# An antibody Fv against nitrogen regulatory protein P-II

The binder covers a patch of nitrogen regulatory protein P-II, from Pseudomonadota, made of two loops rich in charged residues, a helix and neighbouring strands.

Target sequence: MSGWKHAGENRRRRRLAAISNSPRRTRKQPNERSTKMIEIKAFVHRSRAASVVRALRKGGFANMTAVDVKGMVKALDEKEQQYSTELGDRVITEVKLELVCEDDRLSEATELIRANGKTDMEESGFIYVSNITAAIPF

Starting Fv: VH: QVQLVQSGAEVKKPGASVKVSCKGSGYNISTYATHWVRQAPGQRLEWIGEILPLVDRIRYNQKFKGRVTLTVDISASTAYMELSSLRSEDTAVYYCARGGLGGYLIEIWGQGTLVTVSS VL: DVVMTQSPLSLPVTPGEPASISCRSSQSLVSNNGITYLNWYLQKPGQSPQLLIYGASNRASGVPDRFSGSGSGTDFTLKISRVEAEDVGVYYCMQGLGDNYTFGQGTKVEIK

A model of the two together, with the target as the first chain:
Amino acid sequence: MSGWKHAGENRRRRRLAAISNSPRRTRKQPNERSTKMIEIKAFVHRSRAASVVRALRKGGFANMTAVDVKGMVKALDEKEQQYSTELGDRVITEVKLELVCEDDRLSEATELIRANGKTDMEESGFIYVSNITAAIPF
Amino acid sequence: QVQLVQSGAEVKKPGASVKVSCKGSGYNISTYATHWVRQAPGQRLEWIGEILPLVDRIRYNQKFKGRVTLTVDISASTAYMELSSLRSEDTAVYYCARGGLGGYLIEIWGQGTLVTVSS
Amino acid sequence: DVVMTQSPLSLPVTPGEPASISCRSSQSLVSNNGITYLNWYLQKPGQSPQLLIYGASNRASGVPDRFSGSGSGTDFTLKISRVEAEDVGVYYCMQGLGDNYTFGQGTKVEIK
Repeated sequence: MSGWKHAGENRRRRRLAAISNSPRRTRKQPNERSTKMIEIKAFVHRSRAASVVRALRKGGFANMTAVDVKGMVKALDEKEQQYSTELGDRVITEVKLELVCEDDRLSEATELIRANGKTDMEESGFIYVSNITAAIPF
Repeated sequence: QVQLVQSGAEVKKPGASVKVSCKGSGYNISTYATHWVRQAPGQRLEWIGEILPLVDRIRYNQKFKGRVTLTVDISASTAYMELSSLRSEDTAVYYCARGGLGGYLIEIWGQGTLVTVSS
Repeated sequence: DVVMTQSPLSLPVTPGEPASISCRSSQSLVSNNGITYLNWYLQKPGQSPQLLIYGASNRASGVPDRFSGSGSGTDFTLKISRVEAEDVGVYYCMQGLGDNYTFGQGTKVEIK
């Protein structure tokens, strides 16, 4: 019973974060940092998305999702806006990046996104951050 | 240019509290950890805790838990450390420091604030 | 807490000569992600600490290449290839892996 909690299950147990009948402190392995998971959503200009993704992957942020989106924001440069028949208004093409990481990597992730997502516009994009209360694999 | 400027020296009596401020400029204080570290005369550096405001990460060295409170006023770009129930052994220089790109780095340090606790 | 032990505690040096400082931790500082959570700081007289080395061997921005860090697991070394007068001060190793970050006792480097 106790052997598998202390033996080679460290990485899988940490990822699952499931606590049934043990104190939370006793599940932490000696070589693990105390961190919580966060979600980062970054809205970047389409022309910069590949650079941002490449930088994040190089930094070890491998688990991310990208979605093409139409931005309806008034702060963007009007020269970058295009008419969208679907939305009946002017939009700019953006990519929404979603990634999950440990909270002590927030500064690194946000700096990689800012540095590689910067355009010549006054506002190059936005980053939103939220805490994750649970991650459930299936 | 990243810079951290701390409030001035304080003299306190045992049993009182002290609140040290740390104004950060040149970066977004909400997305970087702010660490607090002290150094008693002739002693090694001692980590007090850290705060990462945007995600509500607050960690305290267990030695100080219950007596220390870390806060950040994001709009003022200022971090605070309050230490209560002061003792003469709390006499030290107190530093704030901005975390680096990884949360384990204590990278850019303020000038330090001397807190003297004496009767 | 992870205990950090430095040696020597006092290191008188002659300018131009090499210097070497040892740091030992009570447990491995290599985490599951392969990062080594060992930093070196210099506190010059009357100044705040400044970061020299992170991750055991990476120089911080602006640190001269005469400073180098090495080591693994629990045994770490900071080397100064040729000591200069501005290198005097107290050198600290620090671990950033445990729940409480901890520093070594410090090594005072001074010109002889």

All structures and binding outcomes here come from computation, and none has been measured. Binder residues are marked HC (heavy chain) or LC (light chain), and unmarked residues belong to the target. Numbering is sequential along each chain. Each mutant is made from, and compared with, the incumbent, the best design so far.

## Around the helix and the acidic loop

Q: If we introduce HC Y32Q, should we expect the binder to improve?

A: No, expect a steep decline. In CDR-H1, HC Y32 rests against S107 on the target helix, whereas the glutamine mutant cannot be placed reliably on the target. A flexible amide may be a poor substitute for the broad ring.

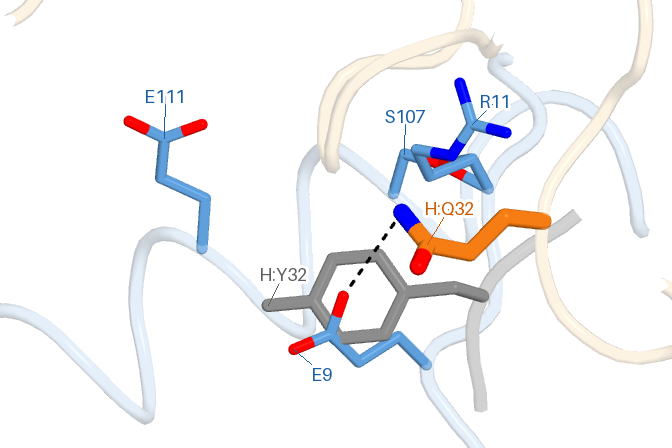
HC Y32Q, with the old side chain in gray, the new one in orange and target E9, R11, S107 and E111 in blue. These views use one predicted model apiece and draw its polar contacts as dashes; the text goes by what most predictions agree on, which may be fewer bonds.

Q: What does LC N33K do to binding?

A: It strengthens predicted binding. The CDR-L1 asparagine has no lasting target contact, while the longer, positive lysine forms a salt bridge with E102. HC R57 also gains a bridge to D104, though some contacts with R33 and S34 go. The new charge pairs plausibly explain the gain, and LC N33K is carried forward.

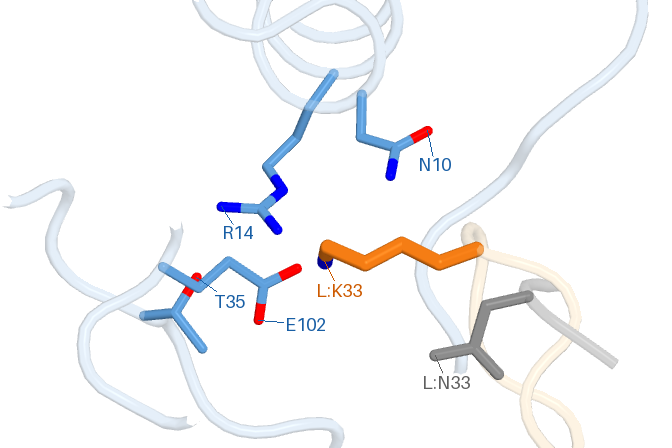
LC N33K with target N10, R14, T35 and E102.

Q: How does HC R57Y compare with the incumbent?

A: It probably underperforms by a wide margin. In CDR-H2, HC R57 lies against D103 and forms salt bridges with D103 and D104. With tyrosine, no convincing complex emerges, presumably because a neutral ring cannot complement those acids.

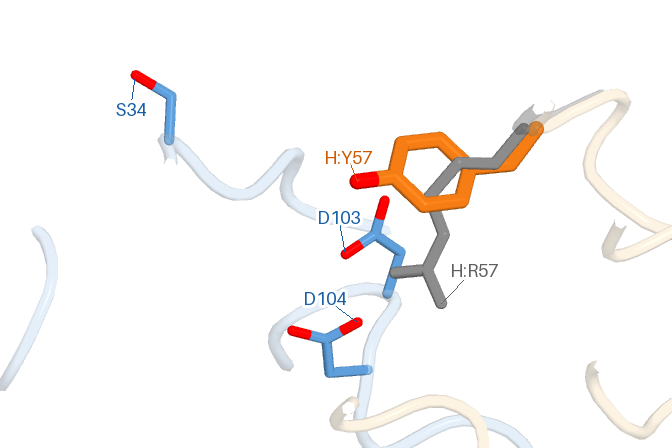
HC R57Y laid onto the earlier design's pose, with target S34, D103 and D104.

Q: After HC G102R, does the binder hold the target more or less avidly?

A: More avidly, by prediction. The CDR-H3 glycine makes no steady contact, but arginine lies along R105 and E108 and forms a salt bridge with the latter. Neighbouring HC L101 gains a backbone hydrogen bond with E108. These additions appear to outweigh the like charge of R105 and some lost LC contacts. HC G102R joins the incumbent.

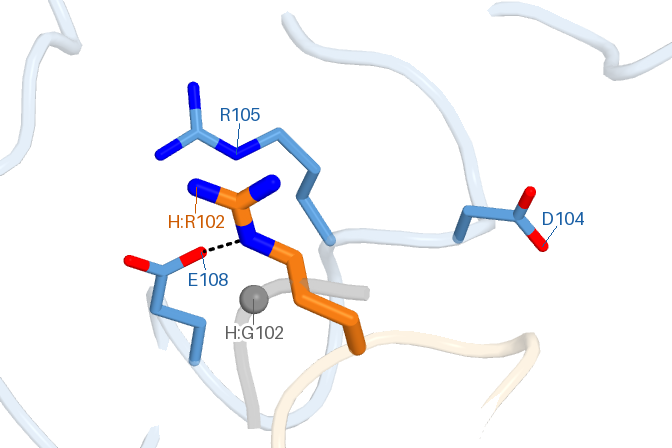
HC G102R with target D104, R105 and E108.

## Across the R33 loop and the aspartate pair

Q: Should LC G98S be considered a gain-of-binding mutant?

A: No, it is predicted to be neutral. Glycine at this CDR-L3 position only grazes R33, and serine does the same, its hydroxyl apparently finding no partner. The incumbent stays.

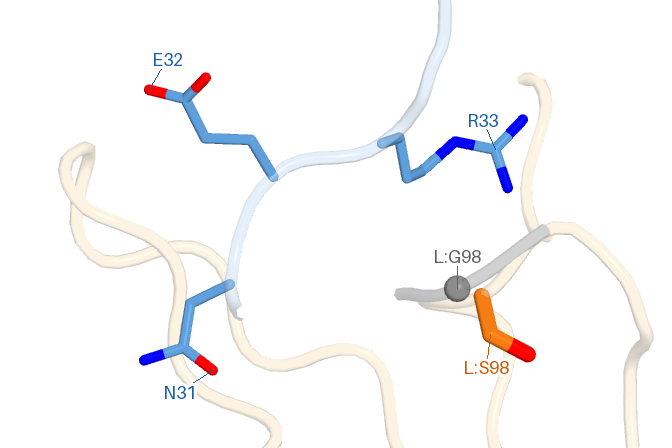
LC G98S with target N31, E32 and R33.

Q: Should we expect an improvement from HC Y104R?

A: No, expect no meaningful change. Both side chains at this CDR-H3 position lean on R33, and arginine adds a salt bridge to D104. Among other shifts, HC E50 pairs with R33, but HC R57 loses its own bridge to D104. The aspartate may simply be trading partners, and the mutation is not kept.

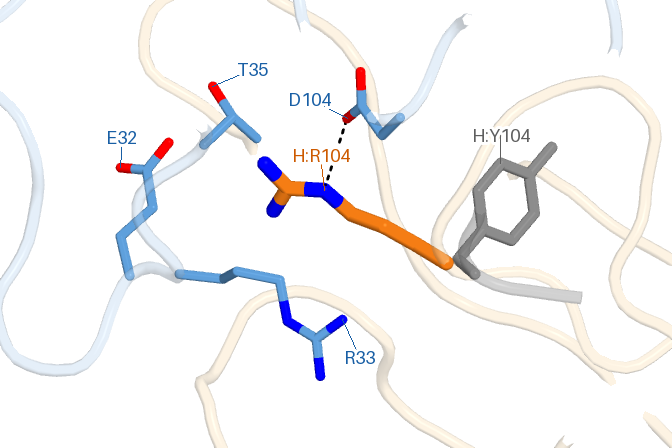
HC Y104R with target E32, R33, T35 and D104.

Q: What does HC R57S + LC S28M do to binding?

A: It greatly weakens predicted binding, leaving no dependable bound structure. Serine lacks the reach and charge that HC R57 offers D103 and D104, while LC S28 in CDR-L1 has no steady contact to lose. The arginine's removal is the likelier cause, although the pair does not isolate it.

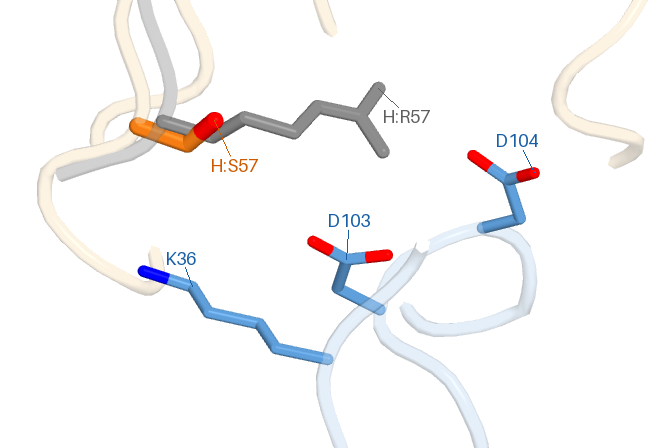
HC R57S laid onto the earlier design's pose, with target K36, D103 and D104.

Q: How does HC R57Y fare now that the incumbent carries HC G102R?

A: It probably falls far short again. Tyrosine removes the charge facing D103 and D104, and the binder's placement becomes uncertain. The added CDR-H3 arginine does not seem to compensate, suggesting that where a charge sits matters.

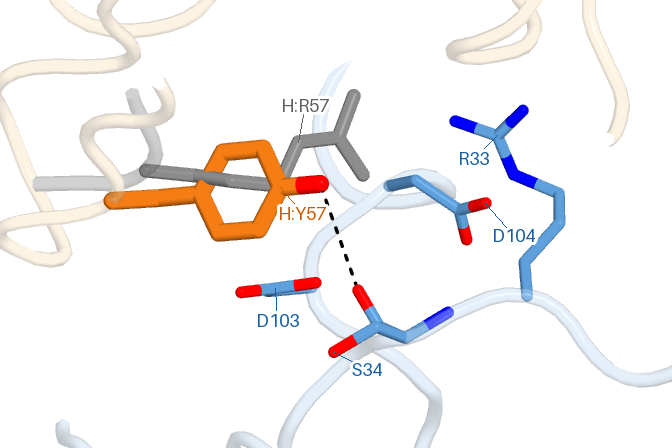
HC R57Y with target R33, S34, D103 and D104.

Q: After LC L97Y, is the target bound more or less avidly?

A: Apparently neither, as modelled binding looks unchanged. The CDR-L3 leucine touches E32. Tyrosine keeps that contact, reaches N31, and hydrogen-bonds to Q29 and, backbone to backbone, R33. LC N32 and LC D99 gain hydrogen bonds too. These contacts do not explain the flat result, and leucine stays.

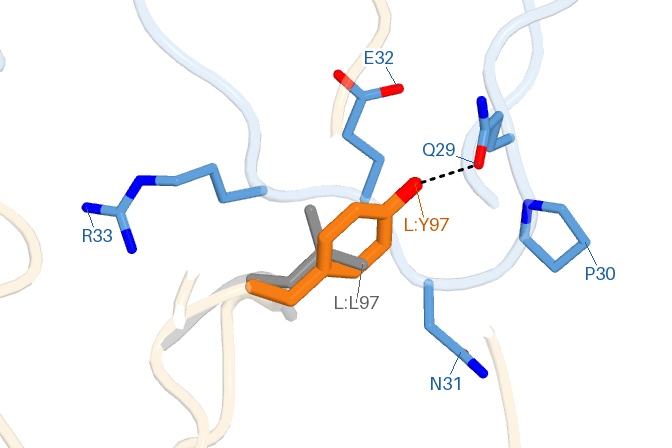
LC L97Y with the target stretch from Q29 to R33.

Q: Does HC R57W + LC L97G count as a gain-of-binding mutant?

A: No, the predicted loss is large. Tryptophan cannot form the salt bridges to D103 and D104, glycine removes the side chain beside E32, and no trustworthy arrangement is found. Either mutation could contribute, but the result matches the other replacements of HC R57.

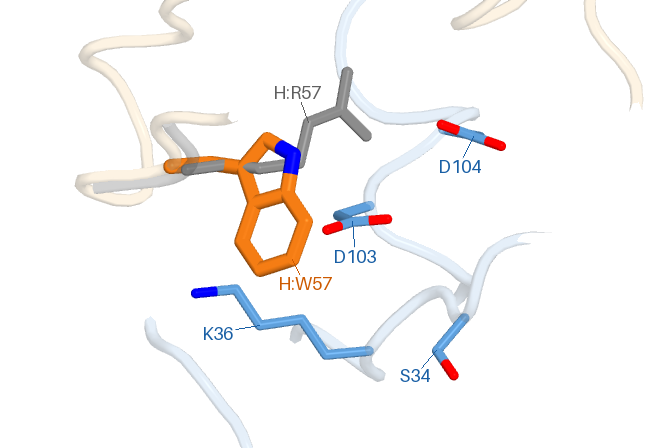
HC R57W laid onto the earlier design's pose, with target S34, K36, D103 and D104.

## Packing along the helix, loops and strands

Q: If we introduce HC Y32F, should the binder improve?

A: No, expect much the same binding. Phenylalanine preserves the contact with S107 and also meets E111. Set beside HC Y32Q, this suggests that the ring matters and the hydroxyl is dispensable. The incumbent keeps tyrosine.

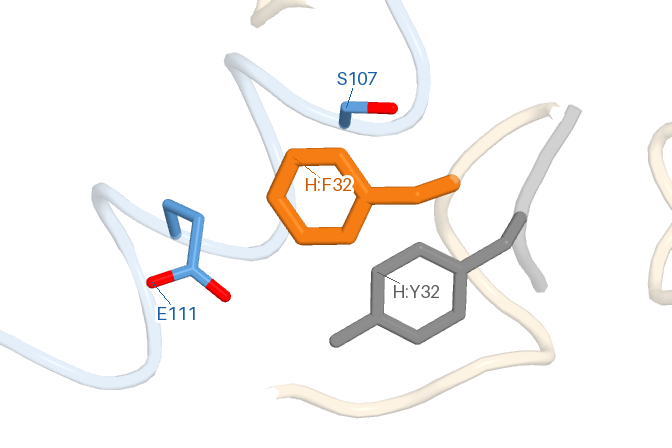
HC Y32F with target S107 and E111.

Q: What effect does LC G98H have on binding?

A: Nothing notable, as predicted binding holds steady. Where glycine brushes R33, histidine settles against Q29, N31 and E32. LC D99 gains a backbone hydrogen bond with N31, while HC V55 loses one with K36. Extra contact with this possibly flexible loop seems worth little, and glycine remains.

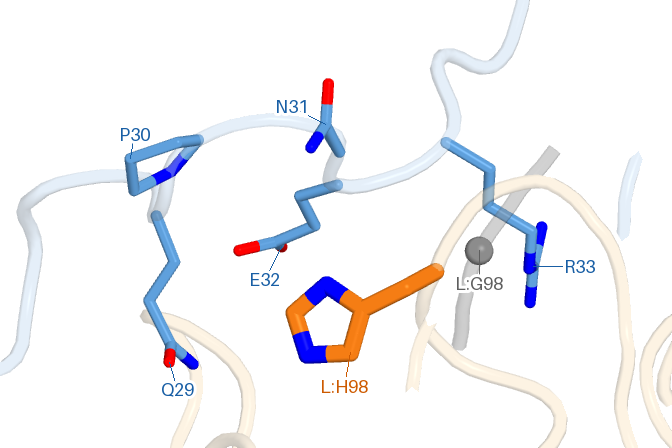
LC G98H with the target stretch from Q29 to R33.

Q: How does HC R102P + HC G103K compare with the incumbent?

A: It probably underperforms. Proline touches D104 and R105 but gives up the salt bridge to E108. Lysine finds no stable partner, and the backbone hydrogen bond between HC G103 and D104 disappears. HC R57 also loses its bridge to D104. The two mutations may distort CDR-H3, but their effects cannot be separated.

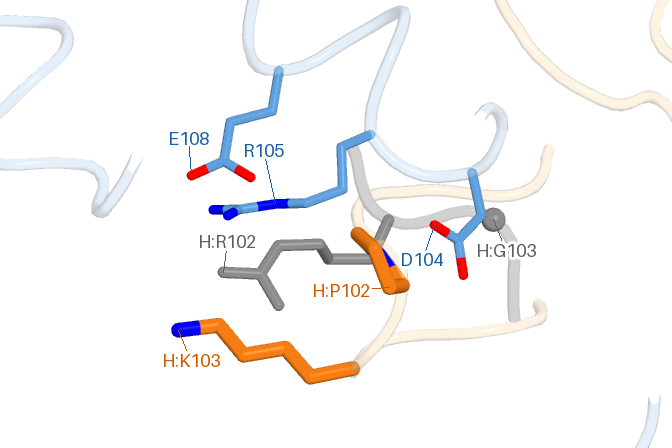
HC R102P + HC G103K with target D104, R105 and E108.

Q: After HC V55W + LC Q27F, does the binder bind more or less avidly?

A: Less avidly, the prediction suggests. In CDR-H2, HC V55 sits against K36 and I38, with backbone hydrogen bonds to K36 and N131. Tryptophan loses those bonds, spreads across I38, L106 and V129 to N131, and hydrogen-bonds to D103. In CDR-L1, phenylalanine reaches N31, where glutamine has no steady contact. Meanwhile HC Y32, HC L52 and HC L54 lose packing contacts. The added bulk may displace them, though neither mutation is tested alone.

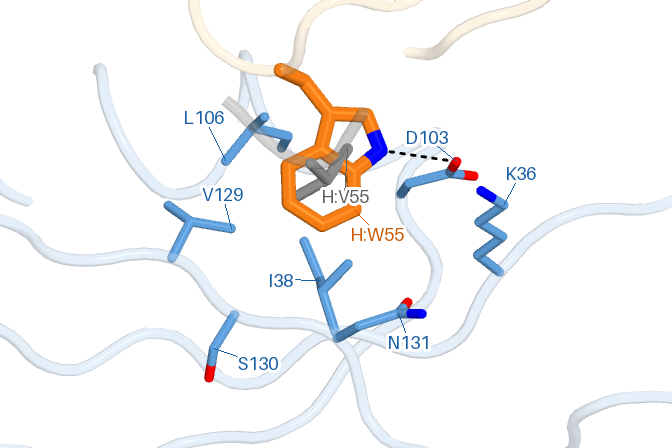
HC V55W with target K36, I38, D103, L106 and V129 to N131.

Q: Should HC L54A + HC G103A be considered a gain-of-binding mutant?

A: Yes, it is predicted to gain binding. Shortening HC L54 in CDR-H2 gives up V129 and leaves only a glancing contact with L106. HC A103 retains the backbone hydrogen bond with D104 and now also nestles against it. HC Y104 gains contact with D104 and HC T31 with L106, while HC R102 loses its packing against E108 but keeps the salt bridge. A closer fit is plausible, with the credit belonging to the pair. Both are carried forward.

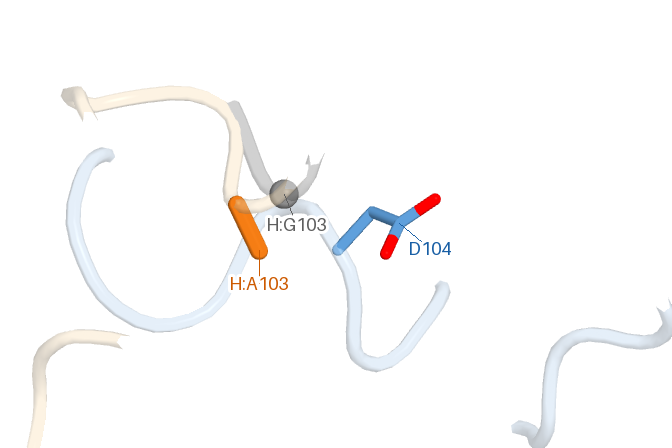
HC G103A with target D104.

## The interface as a whole

The best design carries LC N33K + HC G102R + HC L54A + HC G103A. It is predicted to bind far better than the starting Fv, with a confidently modelled interface.

Final Fv: VH: QVQLVQSGAEVKKPGASVKVSCKGSGYNISTYATHWVRQAPGQRLEWIGEILPAVDRIRYNQKFKGRVTLTVDISASTAYMELSSLRSEDTAVYYCARGGLRAYLIEIWGQGTLVTVSS VL: DVVMTQSPLSLPVTPGEPASISCRSSQSLVSNKGITYLNWYLQKPGQSPQLLIYGASNRASGVPDRFSGSGSGTDFTLKISRVEAEDVGVYYCMQGLGDNYTFGQGTKVEIK

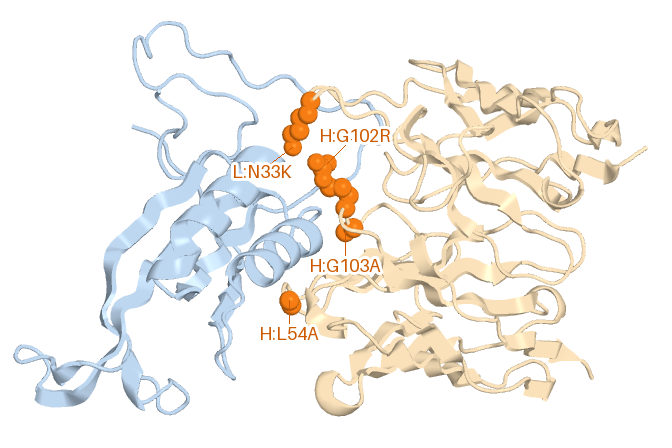
The whole final complex, with the target pale blue, the binder pale orange and side chains that differ from the start as orange spheres.

The predictions favor long, positive side chains facing particular target acids: HC R57 at D103 and D104, LC K33 at E102, and HC R102 at E108. They also favor an aromatic ring at HC position 32 beside S107, and a small residue at HC position 103 that preserves the backbone bond to D104. Near L106 and I38, the best design uses modest aliphatic side chains: HC L52, HC A54 and HC V55.

They argue against replacing HC R57, removing the ring of HC Y32, or introducing either HC R102P + HC G103K or the bulky HC V55W + LC Q27F. Another arginine facing D104, or larger CDR-L3 side chains along Q29 to R33, brings no predicted benefit.